# Editing a minibinder against archaeal Nob1

The target is the archaeal endoribonuclease Nob1.

Target sequence: MMMQCSAVERLVLDSSALIEGFVPPANYEIYIPPGVAEEVRDKSLDFTLLKIVSPSRYNTKLAVKAAKETGDFPSLSNVDIEVIALAIQLNAKIVTDDYAIQNVASHLGLDFEGVHQEKIKEKRKWKWRCTSCGRYFNHYYEQCPVCGGELKRVKSSGKKL

Starting binder: NSKLSEEEVKKIAKELREKYKEYKELHKKGLATYLDYDNAIMEYIEIVNKSENDELGEVMFEVQKKGRKLFRQ

A model of the two together, with the target as the first chain:
Amino acid sequence: MMMQCSAVERLVLDSSALIEGFVPPANYEIYIPPGVAEEVRDKSLDFTLLKIVSPSRYNTKLAVKAAKETGDFPSLSNVDIEVIALAIQLNAKIVTDDYAIQNVASHLGLDFEGVHQEKIKEKRKWKWRCTSCGRYFNHYYEQCPVCGGELKRVKSSGKKL
Amino acid sequence: NSKLSEEEVKKIAKELREKYKEYKELHKKGLATYLDYDNAIMEYIEIVNKSENDELGEVMFEVQKKGRKLFRQ
């Protein structure tokens, strides 16, 4: 009897993880959304072990909502949203080095791992955005540290960590 | 585009939540693995996704998240 989350594990890879040649153990299934498949179409990759699955509309909406709650939405492409949405849909672990994807996954309670970097160990939420340059901060400043513009509070989950 | 009635939605939502409760008890007894639970929940994935029903999507996500927390310990 096994009490392991990794038995017959489903993985969703972003484009970079796939291109870098991430090779799972034999007991994993690898999924990618159509957007990742399109981004890597011109690469010499073996698609035999990959499953291309479209995320549902509901899970896409969930991914967008989560990304807005963490403040990462402006940093994420449509394909990044597809990766997160598919991981929700399949209850899958996300393989990515993108900290914004990892942060959203953490917020959703999804598992993730990096290809070359440490995982984010705690959830981060963006609370402030510069109205001039559009950058996000998790701390208030009277003036944007980068451009000097005004910061405005952005919606977050409001959860304490 | 959903073909599910309100009654069918409530039935499926109840079944999903009951699956979580069932596997929580089995987990306490050491009688279920995470794979057992995940397989049981994923039996609903096609119906939930095709329905495009927000309530079912939310319940599916809820029971998956609870299961991950339950078995991660």

Every structure and outcome here is a computer prediction, not a laboratory measurement.

## Helix 3 and the loop before helix 2

The first mutant is G57->A, in binder helix 3, and its predicted engagement of the target is about unchanged. The starting design has no reliable placement, so there are no old contacts to compare. The new methyl group rests against target Y58, but that brings no clear benefit, and the starting design stays.

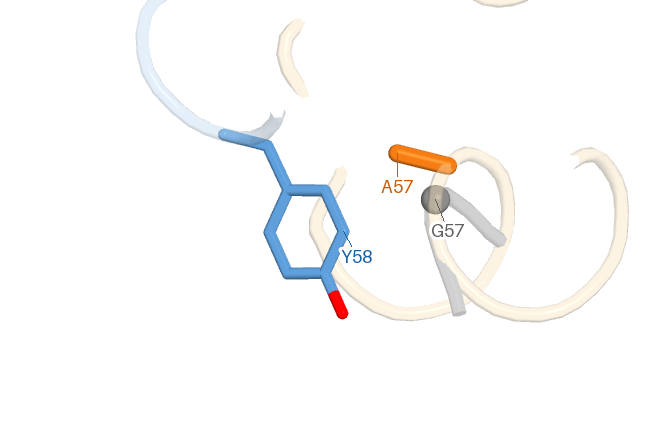
G57->A beside target Y58, with the old side chain in gray, the new one in orange and target residues in blue. These views use one predicted model apiece and draw its polar contacts as dashes; the text goes by what most predictions agree on, which may be fewer bonds.

Judged against the starting design, F61->Y in helix 3 confers improved predicted binding. Where the phenylalanine version could not be placed with confidence, the tyrosine sits against target L62 and I88, a good setting for an aromatic ring. The added hydroxyl has no evident hydrogen bond partner, so the contacts do not explain its advantage. This becomes the best design so far.

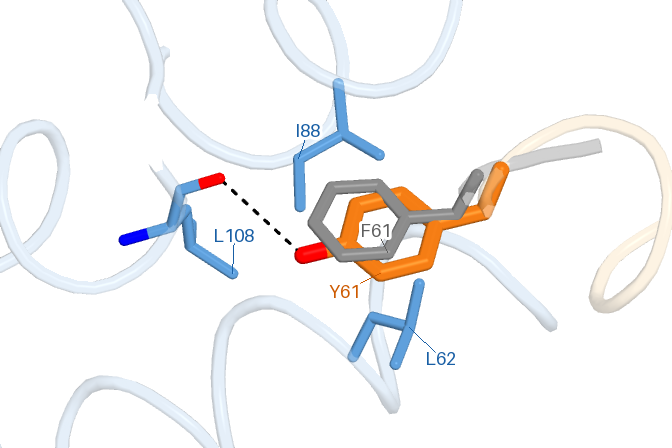
F61->Y with target L62, I88 and L108.

E58->F, also in helix 3, is predicted to destabilize the complex. The binder's glutamate lies against target Y58, and with phenylalanine there the binder loses its well-defined position. Pairing aromatic rings can look attractive, but this site may suit a slender, flexible side chain better. The edit is dropped.

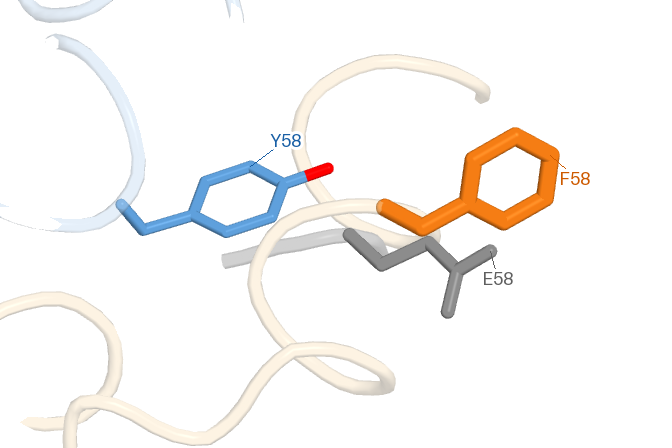
E58->F next to target Y58.

The L31->I mutant and the best design so far are expected to bind about equally. Neither side chain at this binder loop position keeps in contact with the target, so rearranging its branching plausibly matters little. Leucine stays.

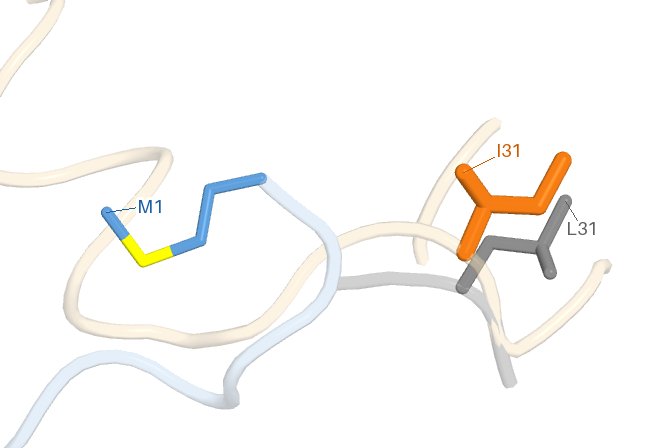
L31->I with target M1.

## Facing target N91 and Q89

The next mutant pairs D36->Y in helix 2 with R68->F in helix 3, and the computed outcome is strongly negative for binding. Binder D36 has no lasting target contact, whereas binder R68 hydrogen bonds to target N91 and to the backbone of target L108 and G109. Phenylalanine cannot make those bonds, and the mutant has no dependable placement. Losing the arginine is the likelier cause, though the edits are not tested apart. Neither is kept.

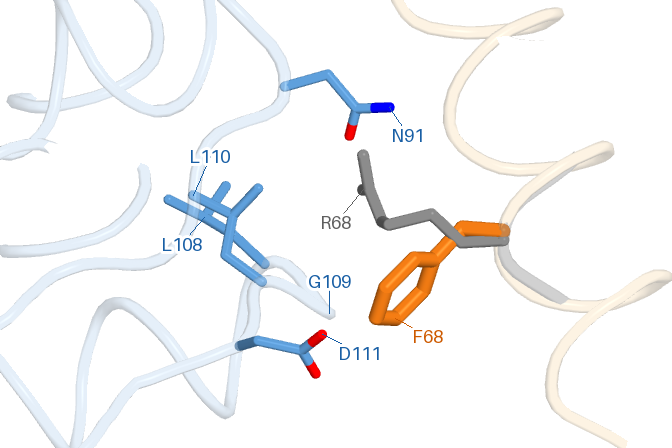
R68->F, with the mutant laid onto the earlier design's pose, near target N91, L108, G109, L110 and D111.

According to the prediction, N49->Y in helix 2 makes the binder better at holding the target. The asparagine touches only target Q89. Tyrosine keeps that contact, extends to target S56 and N59, and hydrogen bonds to the latter, while binder I45 settles against target L90. A large ring with a polar tip seems well matched to this polar patch. The edit is carried forward.

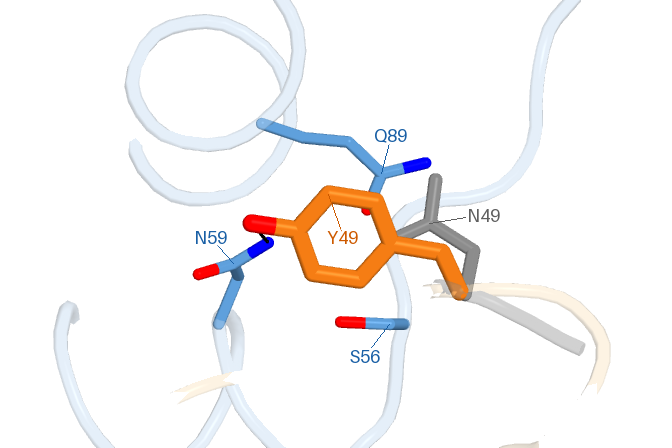
N49->Y with target S56, N59 and Q89.

## The middle of helix 3

With G57->A and E58->K together, predicted engagement intensifies. The glycine only grazes target Y58, while alanine makes fuller contact, and lysine lies along the same tyrosine as the glutamate did. Elsewhere, binder R72 gains a hydrogen bond to the target G109 backbone. Binder Y49 loses its packing against target N59, and binder E52 loses a hydrogen bond to the target R57 backbone.

Alanine generally steadies a helix, and lysine may be more comfortable than glutamate near target R57's neighbor, the aromatic Y58. G57->A alone made little difference earlier, but in another background, so neither edit can take the credit. Both are kept.

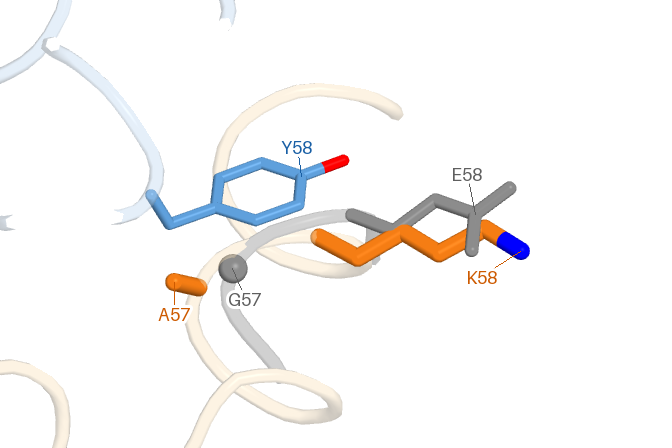
G57->A and E58->K beside target Y58.

Judged against the best design so far, M60->K in helix 3 confers greatly diminished predicted binding. The methionine has no steady contact with the target, yet the lysine mutant can no longer be placed reliably. The contacts do not explain this. Methionine might support the binder's own fold in a way a charged residue cannot, and it stays.

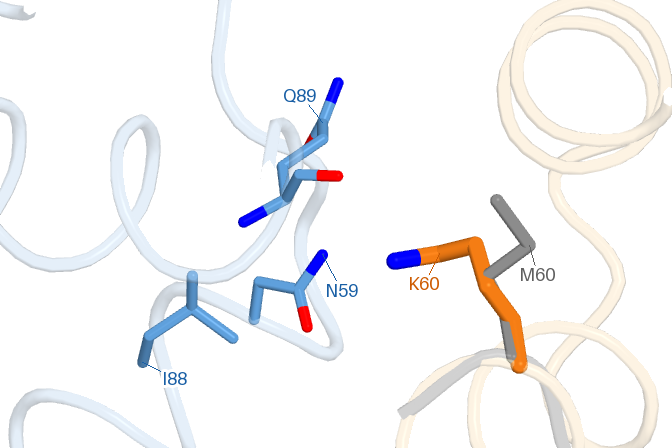
M60->K, with the mutant laid onto the earlier design's pose, near target N59, I88 and Q89.

## Along helix 2

L35->K is predicted to stabilize the complex. The leucine leans on target A7, whereas the lysine forms a salt bridge with target E9. This stretch of the target offers polar partners, which probably reward a long, positively charged side chain more than a purely hydrophobic one. The mutant becomes the best design so far.

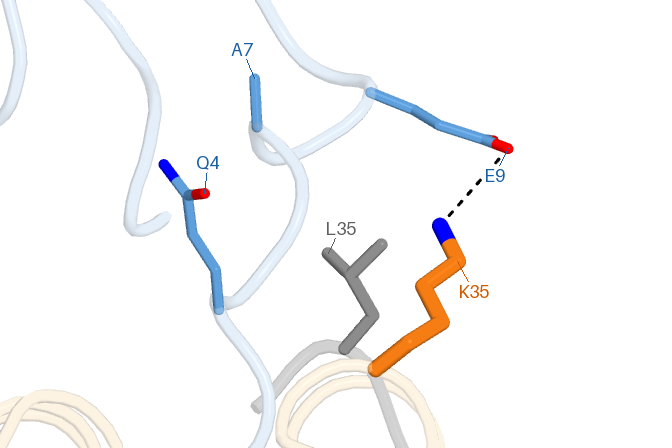
L35->K with target Q4, A7 and E9.

Set beside that design, the Y49->D mutant is expected to bind more weakly. Tyrosine spans target S56 and Q89 and hydrogen bonds to target N59. Aspartate manages only a hydrogen bond to target Q89, apparently being too short to cover the rest of the patch. Tyrosine stays.

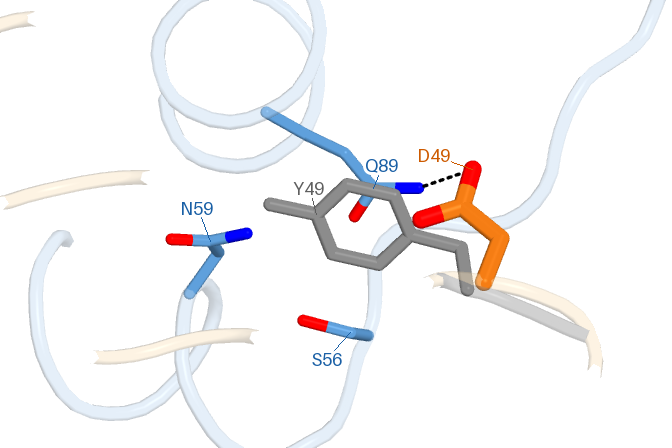
Y49->D with target S56, N59 and Q89.

Y49->N restores the starting residue, and the computed outcome is strongly negative for binding. Asparagine touches and hydrogen bonds to target Q89 but gives up target S56 and N59. Binder Y61 picks up contact with target Y58, while binder R68 loses its bond to the target G109 backbone. Again, a short polar residue seems unable to replace the ring, although these contacts do not settle why asparagine fares worse than aspartate. The edit is dropped.

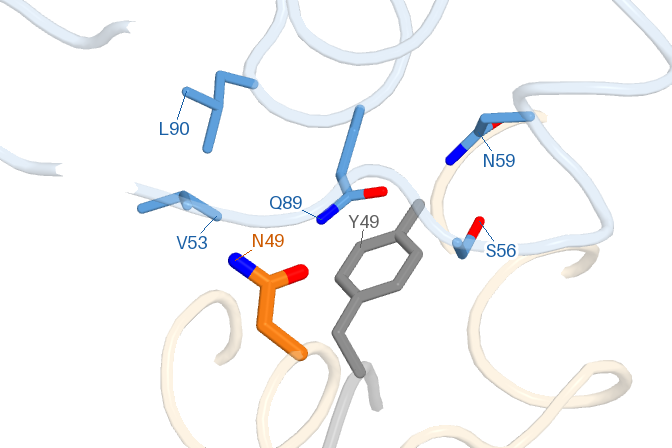
Y49->N with target V53, S56, N59, Q89 and L90.

According to the prediction, D38->Y with Y49->S makes the binder much worse at holding the target. Binder D38 forms a salt bridge with target R10 and a hydrogen bond to target N91. Tyrosine in its place hydrogen bonds to target R10 and the target L90 backbone and rests on target N91, but the charge pairing is gone. Serine at 49 merely brushes target Q89. Shortening position 49 already hurts on its own, so the cost of changing D38 is uncertain. Neither edit is kept.

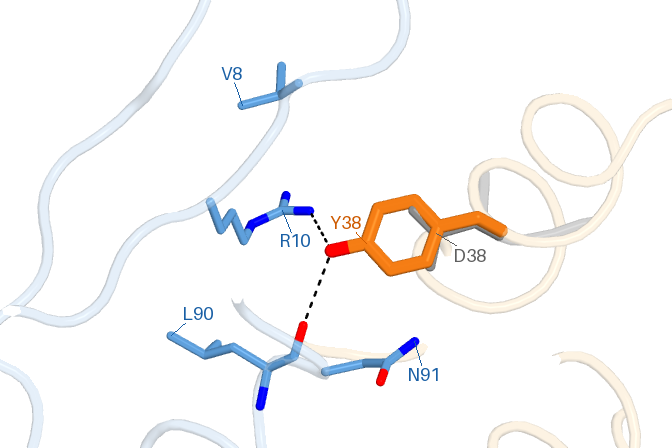
D38->Y with target V8, R10, L90 and N91.

With Y34->I, predicted engagement wanes sharply. The tyrosine hydrogen bonds to target N91, while isoleucine makes no lasting target contact. The lost bond may contribute, as may putting a hydrophobic, beta-branched residue at this spot in the helix. The best design so far is unchanged.

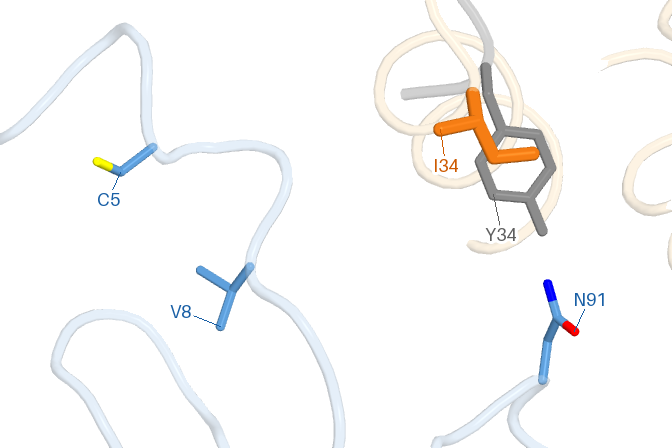
Y34->I with target C5, V8 and N91.

## Across helices 2 and 3

Judged against the best design so far, Y34->E with Q64->F confers improved predicted binding. Glutamate at 34 also gives up the hydrogen bond to target N91 and has no steady contact of its own. In helix 3, the glutamine only skims target I88, Q89, L90 and N91, whereas phenylalanine sits against target N91. Binder K35 gains a hydrogen bond to the target V8 backbone, binder D54 meets target Y58, and binder R68 settles onto target G109 as binder R72 loses its bond there.

The bond from binder Y34 is therefore dispensable, at least in this combination. The new ring may compensate for it, or glutamate may suit the helix better than isoleucine does. The edits are not separated, and both are carried forward.

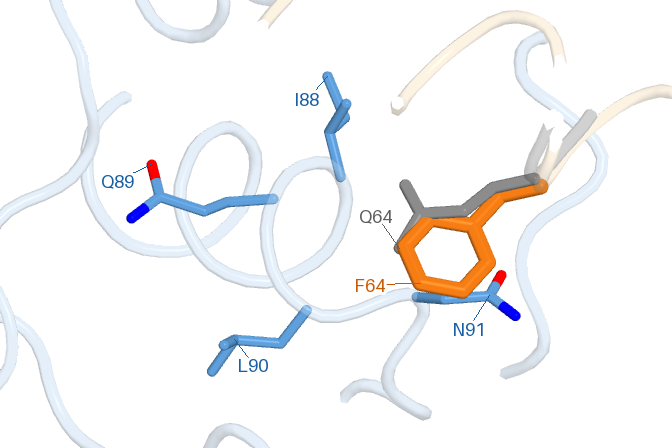
Q64->F with target I88, Q89, L90 and N91.

M42->P with K58->W is predicted to destabilize the complex greatly. Methionine lies along target R10, which proline hardly reaches, while tryptophan keeps the lysine's contact with target Y58. Binder N39 gains contact with target A7, but other helix 2 contacts go: binder K35 with the target V8 backbone, binder I45 with target L90, and binder Y49 with target S56. That pattern suggests proline distorts the helix, though the bulky tryptophan may share the blame. Both are dropped.

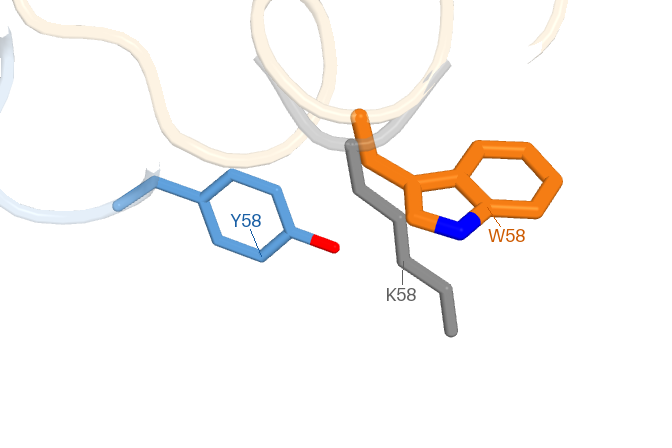
K58->W next to target Y58.

The mutant combining R68->Q and R72->E, in helix 3, is expected to bind far more weakly than the best design so far. Binder R68 hydrogen bonds to target N91 and the backbone of target L108 and G109, while the shorter glutamine only grazes target G109. Binder R72 forms a salt bridge with target D111, which the negatively charged glutamate cannot replace. A new bond from binder K65 to the target L108 backbone does not make up the difference. Either loss could matter, and both arginines stay.

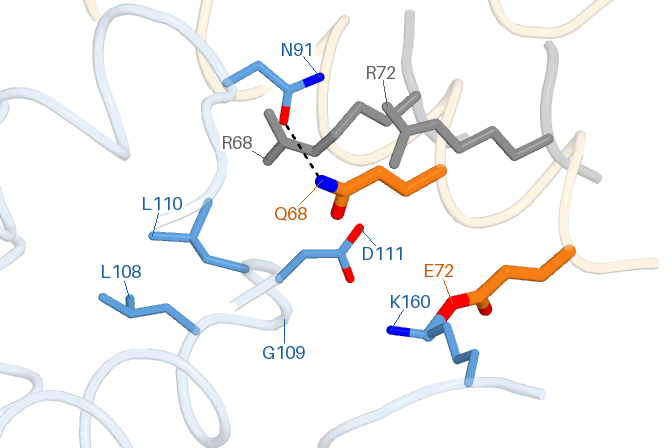
R68->Q and R72->E with target N91, L108, G109, L110, D111 and K160.

For E52->P with R68->H, the computed outcome is strongly negative for binding. Binder E52, in the loop between helices 2 and 3, has only a glancing contact with target R57, while binder R68 holds the hydrogen bond network just described. The mutant has no trustworthy placement. Histidine probably lacks the reach to rebuild that network, but proline could also disturb the loop. Neither is kept.

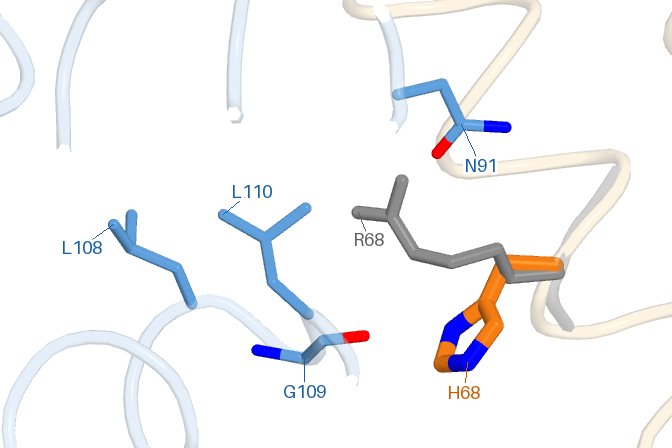
R68->H, with the mutant laid onto the earlier design's pose, near target N91, L108, G109 and L110.

## What this target wants

The best design overall carries Y34->E, L35->K, N49->Y, G57->A, E58->K, F61->Y and Q64->F. It is predicted to bind far better than the start, with a confidently modelled interface.

Final binder: NSKLSEEEVKKIAKELREKYKEYKELHKKGLATEKDYDNAIMEYIEIVYKSENDELAKVMYEVFKKGRKLFRQ

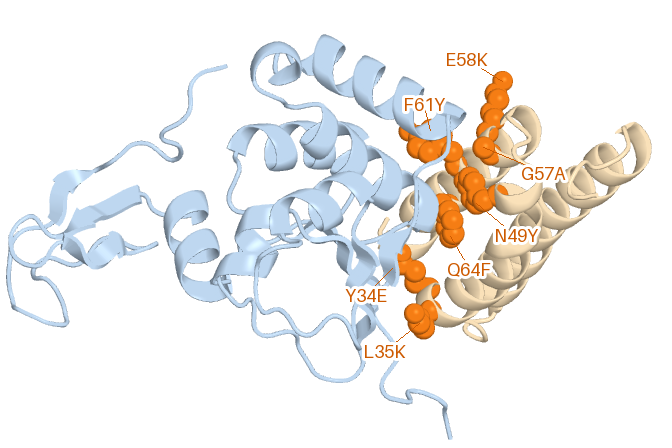
The whole final complex, with the target in pale blue, the binder in pale orange and side chains that differ from the start as orange spheres.

On binder helix 2, the predictions favor tyrosine at 49, large enough to span target S56 and Q89 and hydrogen bond to target N59. They also favor lysine at 35. In the final model it touches target A7 and bonds to the target V8 backbone, with no salt bridge to target E9 and with the like charge of target R10 nearby. Binder D38 supplies an acid for target R10 and N91, while binder M42 and I45 offer hydrophobic side chains to target R10 and L90, though none of these is tested alone.

On helix 3, the favored arrangement surrounds target Y58 with a small A57, a flexible K58 and D54, which also pairs with target R57. Binder Y61 covers target L62 and I88, and binder F64 rests on target N91. Binder R68 provides long-reaching hydrogen bond donors for target N91 and the L108 and G109 backbone, and binder R72 a positive charge for target D111.

The predictions disfavor short side chains at binder position 49, phenylalanine at 58, isoleucine at 34 and lysine at 60. Every mutant that replaces R68 or introduces proline also fares much worse, although each carries a second edit, so those warnings are less certain.